Antibody Fv variants against a Streptomyces SseB N-terminal domain-containing protein

An aspartate, set in a loop just past a helix and followed by two aromatic residues, marks this site on the SseB protein N-terminal domain-containing protein from Streptomyces. All structures and effects on binding described here are computed, not measured.

Target sequence: MSGGTAADGRVDHVRDEAAAMVGEFRRRLVLVPLHDGGLMSAELGGLRWIYAFTSQEALAAFARGRGVGGDWEFRTLYGARLLDEVIPSLDFWCGVALDVGSEGGELLPPVRGIVPERAAVEAAMGEPATGSAAVVPGEGAEA

Starting Fv: VH: QVQLVQSGAEVKKPGASVKVSCKASGYTLTRGNIHWVRQAPGQGLEWMGYILPVLDITKYNEKFKGKATMTSDTSASTAYMELSSLRSDDTAVYYCARRDRMPGTRFYWGQGTTVTVSS VL: DIVMTQSPSTLSASVGDRVTITCKASQSISNKLAWYQQKPGKAPKLLISDASSLQSGVPSRFSGSGSGTEFTLTISSLQPDDFATYFCQQYHSPEWTFGQGTKLEIK

In silico complex, binder last:
Amino acid sequence: MSGGTAADGRVDHVRDEAAAMVGEFRRRLVLVPLHDGGLMSAELGGLRWIYAFTSQEALAAFARGRGVGGDWEFRTLYGARLLDEVIPSLDFWCGVALDVGSEGGELLPPVRGIVPERAAVEAAMGEPATGSAAVVPGEGAEA
Amino acid sequence: QVQLVQSGAEVKKPGASVKVSCKASGYTLTRGNIHWVRQAPGQGLEWMGYILPVLDITKYNEKFKGKATMTSDTSASTAYMELSSLRSDDTAVYYCARRDRMPGTRFYWGQGTTVTVSS
Amino acid sequence: DIVMTQSPSTLSASVGDRVTITCKASQSISNKLAWYQQKPGKAPKLLISDASSLQSGVPSRFSGSGSGTEFTLTISSLQPDDFATYFCQQYHSPEWTFGQGTKLEIK
Repeated sequence: MSGGTAADGRVDHVRDEAAAMVGEFRRRLVLVPLHDGGLMSAELGGLRWIYAFTSQEALAAFARGRGVGGDWEFRTLYGARLLDEVIPSLDFWCGVALDVGSEGGELLPPVRGIVPERAAVEAAMGEPATGSAAVVPGEGAEA
Repeated sequence: QVQLVQSGAEVKKPGASVKVSCKASGYTLTRGNIHWVRQAPGQGLEWMGYILPVLDITKYNEKFKGKATMTSDTSASTAYMELSSLRSDDTAVYYCARRDRMPGTRFYWGQGTTVTVSS
Repeated sequence: DIVMTQSPSTLSASVGDRVTITCKASQSISNKLAWYQQKPGKAPKLLISDASSLQSGVPSRFSGSGSGTEFTLTISSLQPDDFATYFCQQYHSPEWTFGQGTKLEIK
């Protein structure tokens, strides 16, 4: 749906496409693999990414690409629950890496419009001037 | 802010079990990871595992599989860690802890629960 | 498992000295390292997170540096209250590991 200004119809269409894609993800079931009882994830670009797959076939392809055989333990849940309940409950900032290793794989970053505000990285950057700038290592929690 | 309050000290005989509680004050604690860490007398800190109730996940340090059982009661905002078949070398202080994602990583620790196992 | 190795195991210093404590990780942990102070009978107190971010209420004489596999905790001018054991902790993975600790003794 268009939600932009009257002067920028192209931006509104891009926003609508992103919103539709997130909406579609939220309505579908995904498989979230576990490794040794914990969530399978990787670090990329200073963020952590939880793996999720739209089918057992996609999960199996991912597993074969890594040279790990056998059955994988996973949880099945709607994308909405992953974004709204699981991600905010974790003790690290993270997004979702969807269908890694398959054509059409996507990253769902932990930002406003994808995850709840409390789990969005913009919320961390929007804190009062407490030294939250990522470029100043060694800063204390001064406000 | 989150505060973690643990149950009181326990003295047990070998072969018994003990269940340590960790009650969160401040909403949201039981919706995230609760870690358990032990410290034997004169020793360092040793991670035992964590629980993530939202997905019914419990991850144990291999050393404590079969010894520890971690559970939670989200309605009571309380996490539990039970130790079975106690031995004297289970004598330690047991901490619950939580990492918060607030700007600048923060960790909250319970005050510790001393478990003494003696004949 | 990510192994955290601290050095030295024991450090003796005088009030006013600058001291450093080192923590090495067996693999890169980016900046996901915390430093704790622990006094006898008490829970660990967080001093520094994310390798270098000083926690609120912690004196500015404490500082941390490093990334990847090697990290340092520095106390620029040692005070009597700084007698304690210091631990590093990695949280790069949800499976936390700790250094074995450094006992700081004031001469």

Numbering is sequential along each chain. Binder residues carry VH or VL, and all others belong to the target. The parent is the best design so far.

In the starting model, VH Asn33, VH His35 and VH Arg99 surround Asp91. CDR-H2 covers Leu34, Leu39, Val86 and Leu90, while VL Pro94 rests on Phe92.

Grafting VH Gly32His + VH Val54Ile onto the starting Fv improves its predicted grip on the target. In CDR-H1, the histidine packs against Ser89, which glycine only grazes. In CDR-H2, isoleucine keeps valine's backbone hydrogen bond to Arg81 and its packing on Glu85 and Val86. The pose shifts, and either larger side chain could be filling space along the helix. This mutant becomes the parent.

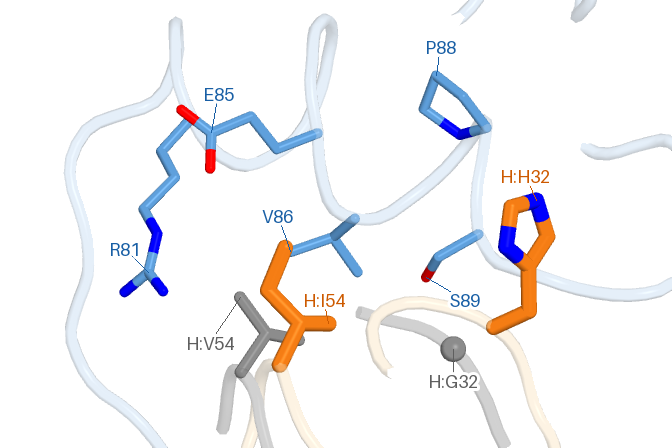
VH Gly32His + VH Val54Ile beside Arg81, Glu85, Val86 and Ser89, with old side chains gray, new ones orange and target residues blue. Dashes in these pictures mark polar contacts in a single prediction; the text goes by what most predictions agree on, which may be fewer bonds.

Introducing VH Lys59Ser + VH Arg101Met sharply decreases predicted affinity. In the parent, the CDR-H2 lysine forms a salt bridge with Asp36, and the CDR-H3 arginine hydrogen-bonds to the backbone of Pro88 and Leu90. The mutant cannot be placed reliably, but serine has no charge and methionine no side-chain donor, so both interactions are probably lost.

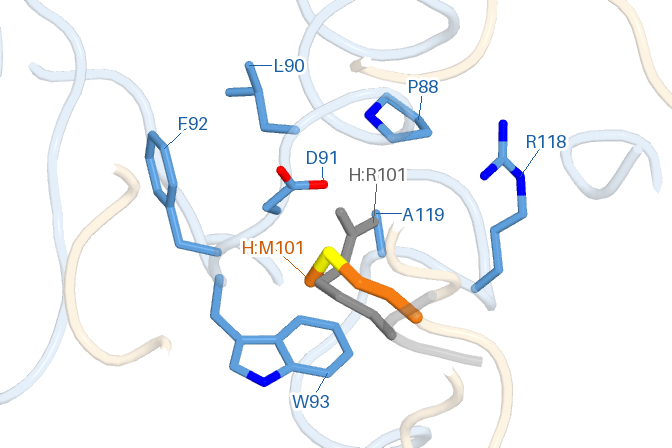
VH Arg101Met with Pro88, Leu90, Phe92 and Trp93.

Introduced into the parent, VH His35Tyr + VH Pro103His produces a large loss in modelled binding. VH His35 in CDR-H1 hydrogen-bonds to Asp91, whereas VH Pro103 in CDR-H3 only brushes Glu127 and Pro128. Tyrosine may be too long to fit beside the aspartate, though there is no dependable mutant pose to check.

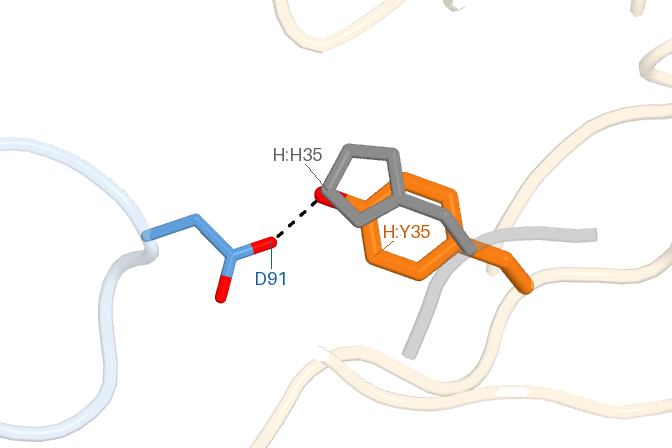
VH His35Tyr with Asp91.

Grafting VH Leu55Phe + VH Arg101Gln onto the parent greatly loosens its predicted grip. The CDR-H2 leucine lies against Val86, with a backbone hydrogen bond to Arg75. A ring might crowd that spot, and glutamine lacks arginine's charge and reach toward the target backbone. The mutant's placement is too uncertain to separate these ideas.

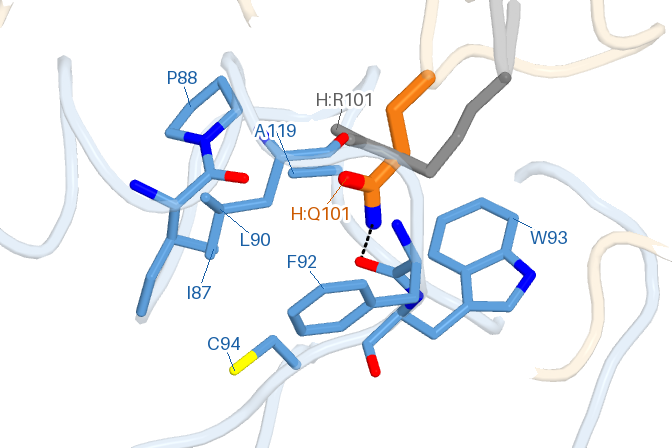
VH Arg101Gln with Ile87, Pro88, Leu90, Phe92 and Trp93.

Introducing VH Arg99Gly + VH Arg101Lys greatly increases predicted affinity. Lysine hydrogen-bonds to the backbone of Ile87 as well as Pro88 and Leu90, and still lies along Phe92 and Trp93. Its compact ammonium group plausibly suits the carbonyls at the helix end. Glycine, also in CDR-H3, gives up arginine's hold on Asp91, but in the shifted pose VH Asn33 and the backbone of VH Asp100 bond to that residue instead. Some packing is lost, including VH His32 on Ser89. Both mutations are carried forward, their separate shares unknown.

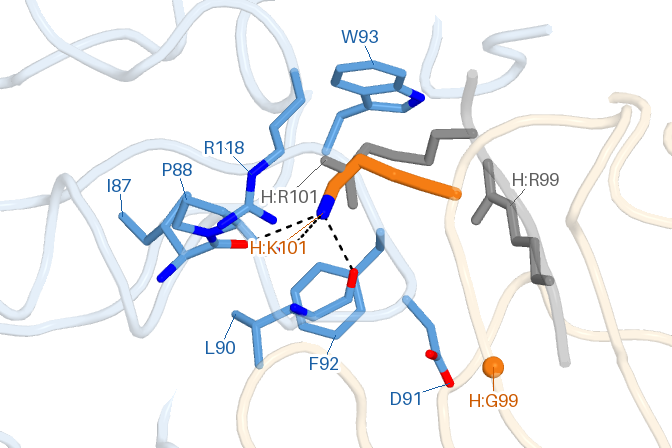
VH Arg99Gly + VH Arg101Lys with Ile87, Pro88, Leu90, Asp91 and Trp93.

Introduced into this new parent, VH Ile54Leu + VL Asp50Ser produces a large loss in computed binding. Leucine still meets Glu85 and Val86, but the backbone bond to Arg81 goes, and the shifted Fv loses the bonds from VH Asn33 and VH Asp100 to Asp91. A beta-branched side chain may seat CDR-H2 better. The CDR-L2 position has no lasting target contact in either form, though it could act indirectly.

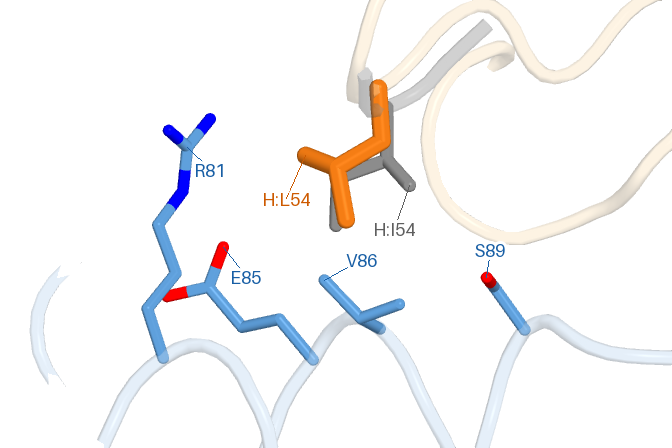
VH Ile54Leu with Arg81, Glu85, Val86 and Ser89.

Grafting VH Leu55Glu + VH Gly99Asn onto the parent loosens its expected grip severely. No trustworthy pose emerges. Glutamate would put a charge against nonpolar Val86, where leucine sits, and asparagine would add bulk beside Asp91, so either could be responsible.

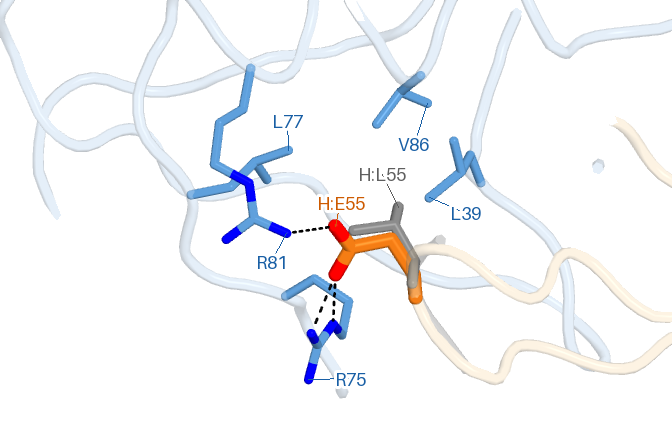
VH Leu55Glu with Leu39, Arg75, Leu77 and Val86.

Introducing VH Gly99Ala + VH Lys101Arg decreases predicted affinity. Alanine packs against Asp91, but the pose moves and VH Asp100 loses its backbone bond there. Arginine touches more of the target than lysine does, yet misses the Ile87 backbone and brings its charge close to Arg118. The extra packing apparently does not repay the poorer polar fit.

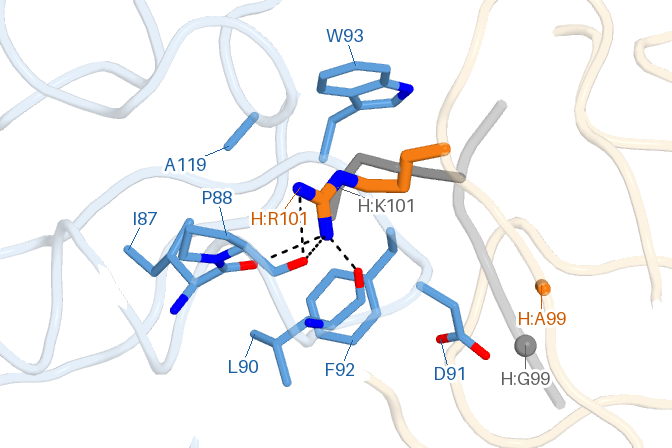
VH Gly99Ala + VH Lys101Arg with Ile87, Pro88, Asp91, Trp93 and Ala119.

Introduced into the parent, VH Arg31Tyr + VH Lys101Val produces a steep loss in predicted binding. Tyrosine removes a CDR-H1 positive charge near Arg118, but valine cannot supply lysine's hydrogen bonds to the helix end. That loss probably outweighs any relief from repulsion, although the mutant's contacts cannot be read with confidence.

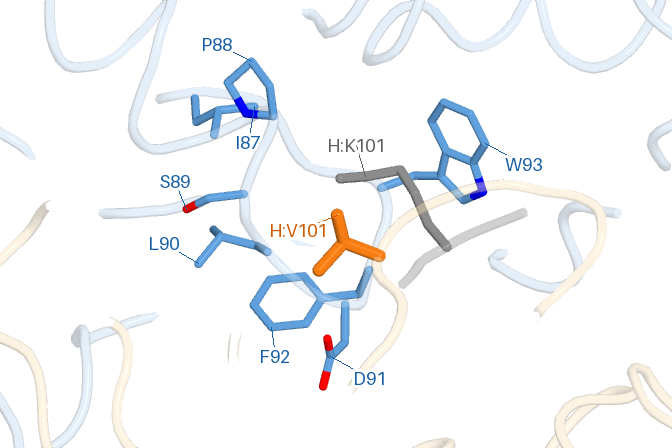
VH Lys101Val, laid onto the parent's pose, with Ile87, Pro88, Leu90 and Trp93.

Grafting VH Asp100Tyr + VL Pro94Phe onto the parent greatly loosens its modelled grip. The CDR-L3 phenylalanine keeps proline's contact with Phe92 and adds Leu39, Arg48, Ile50 and Leu90. Tyrosine loses the backbone bond to Asp91 and merely skims Pro137. As the pose shifts, VH Leu52 leaves Leu90 and VH Ile54 loses its bond to Arg81, suggesting that the new contacts come at the expense of better ones.

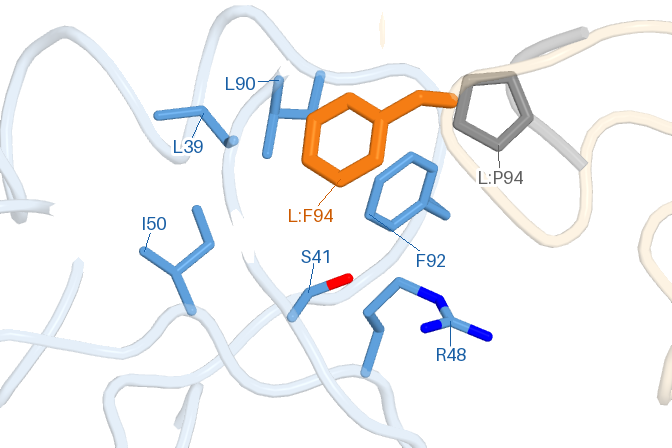
VL Pro94Phe with Leu39, Arg48, Ile50, Leu90 and Phe92.

Introducing VH Asn33Lys + VH Gly99Pro sharply decreases computed affinity. The CDR-H1 lysine turns asparagine's hydrogen bond with Asp91 into a salt bridge, and proline presses on the same aspartate. VH Arg31 also pairs with Glu85. These contacts look favorable and do not explain the result. The cost may lie in the altered pose, which separates VH Ile54 from Arg81 and VH Ile57 from Arg75, or in proline constraining CDR-H3.

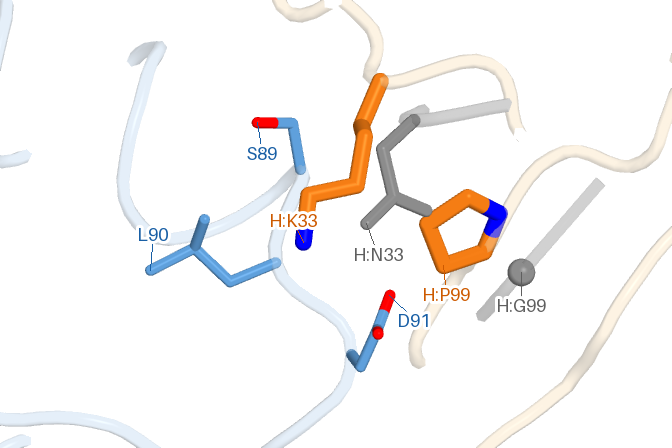
VH Asn33Lys + VH Gly99Pro with Ser89, Leu90 and Asp91.

Introduced into the parent, VH Asn33His + VH Thr58Ala produces a gain in predicted binding. In place of asparagine's bond to Asp91, histidine bonds to that residue's backbone and packs on both it and Leu90. The CDR-H2 alanine, like threonine, hardly reaches Gly37. The pose shifts, and VH Lys59 loses some contact with Asp36 while keeping the salt bridge. The ring's fit is a plausible cause but is not tested alone. This mutant becomes the parent.

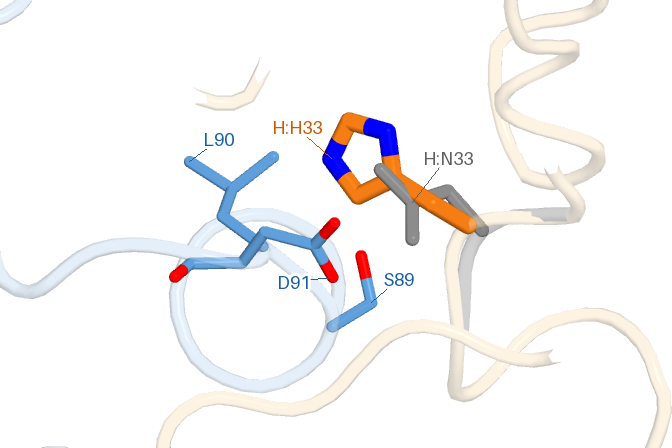
VH Asn33His with Ser89, Leu90 and Asp91.

Grafting VH Lys59Ser + VH Gly99Ser onto that parent loosens its predicted grip. VH Ser59 forfeits the salt bridge to Asp36, the bond to the backbone of target His35 and the packing on Gly38. VH Ser99 gains a hydrogen bond to Asp91, but VH His33 and VH Asp100 lose theirs. Either change could account for the decline.

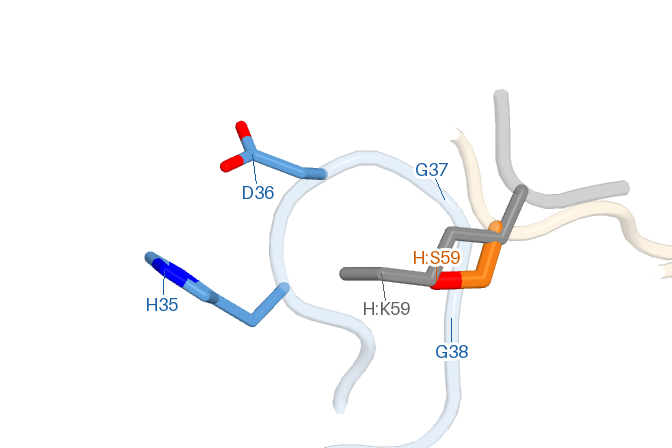
VH Lys59Ser with target His35, Asp36, Gly37 and Gly38.

Introducing VH His33Asn + VH Ile54Val leaves predicted affinity about the same. Asparagine keeps the bond to the Asp91 backbone and trades the ring's packing for a backbone bond with Ser89. Valine retains Arg81 and Val86 but releases Glu85. Elsewhere, contacts with Asp36 grow while VH Asp100 loses its bond to Asp91, so gains and losses may cancel. The parent is kept.

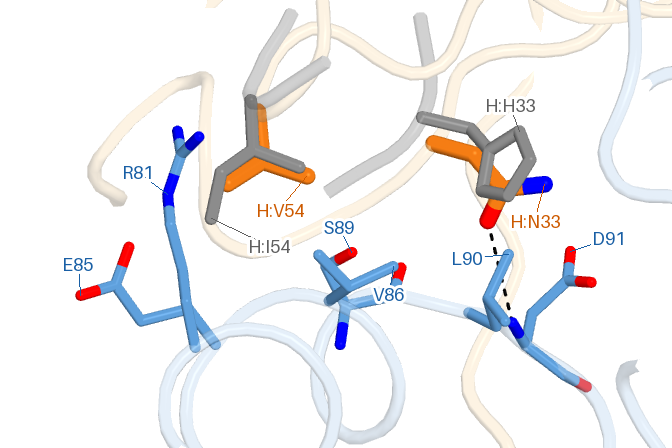
VH His33Asn + VH Ile54Val with Arg81, Val86, Ser89 and Asp91.

The best design overall carries VH Gly32His + VH Asn33His + VH Val54Ile + VH Thr58Ala + VH Arg99Gly + VH Arg101Lys. Its interface is modelled with confidence, and it is predicted to bind far better than the start.

Final Fv: VH: QVQLVQSGAEVKKPGASVKVSCKASGYTLTRHHIHWVRQAPGQGLEWMGYILPILDIAKYNEKFKGKATMTSDTSASTAYMELSSLRSDDTAVYYCARGDKMPGTRFYWGQGTTVTVSS VL: DIVMTQSPSTLSASVGDRVTITCKASQSISNKLAWYQQKPGKAPKLLISDASSLQSGVPSRFSGSGSGTEFTLTISSLQPDDFATYFCQQYHSPEWTFGQGTKLEIK

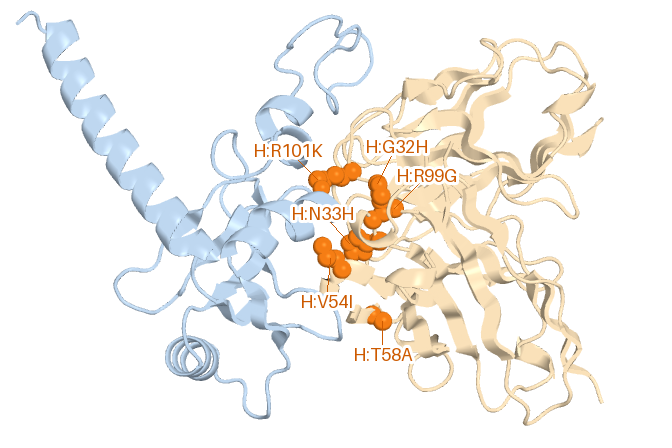
The whole final complex, with the target pale blue, the binder pale orange and side chains that differ from the start as orange spheres.

The predictions favor a binder built around Asp91 and the helix end before it, although paired mutations make each single-position preference an inference. VH position 101 does best with lysine, which bonds to the backbone of Ile87, Pro88 and Leu90 while lying on Phe92 and Trp93, accompanied by glycine at VH position 99. Asp91 is held by VH His35, the backbone of VH Asp100, and histidine or asparagine at VH position 33.

Around that center, the models favor isoleucine or valine at VH position 54 and leucine at VH position 55 against Val86, lysine at VH position 59 opposite Asp36, and compact VL Pro94 on Phe92. They argue against uncharged replacements for VH Lys101, an acid or ring in place of VH Leu55, and large aromatics in place of VH His35, VH Asp100 or VL Pro94. Added packing or a new salt bridge is not expected to help when it comes with CDR-H2 losing its backbone bond to Arg81.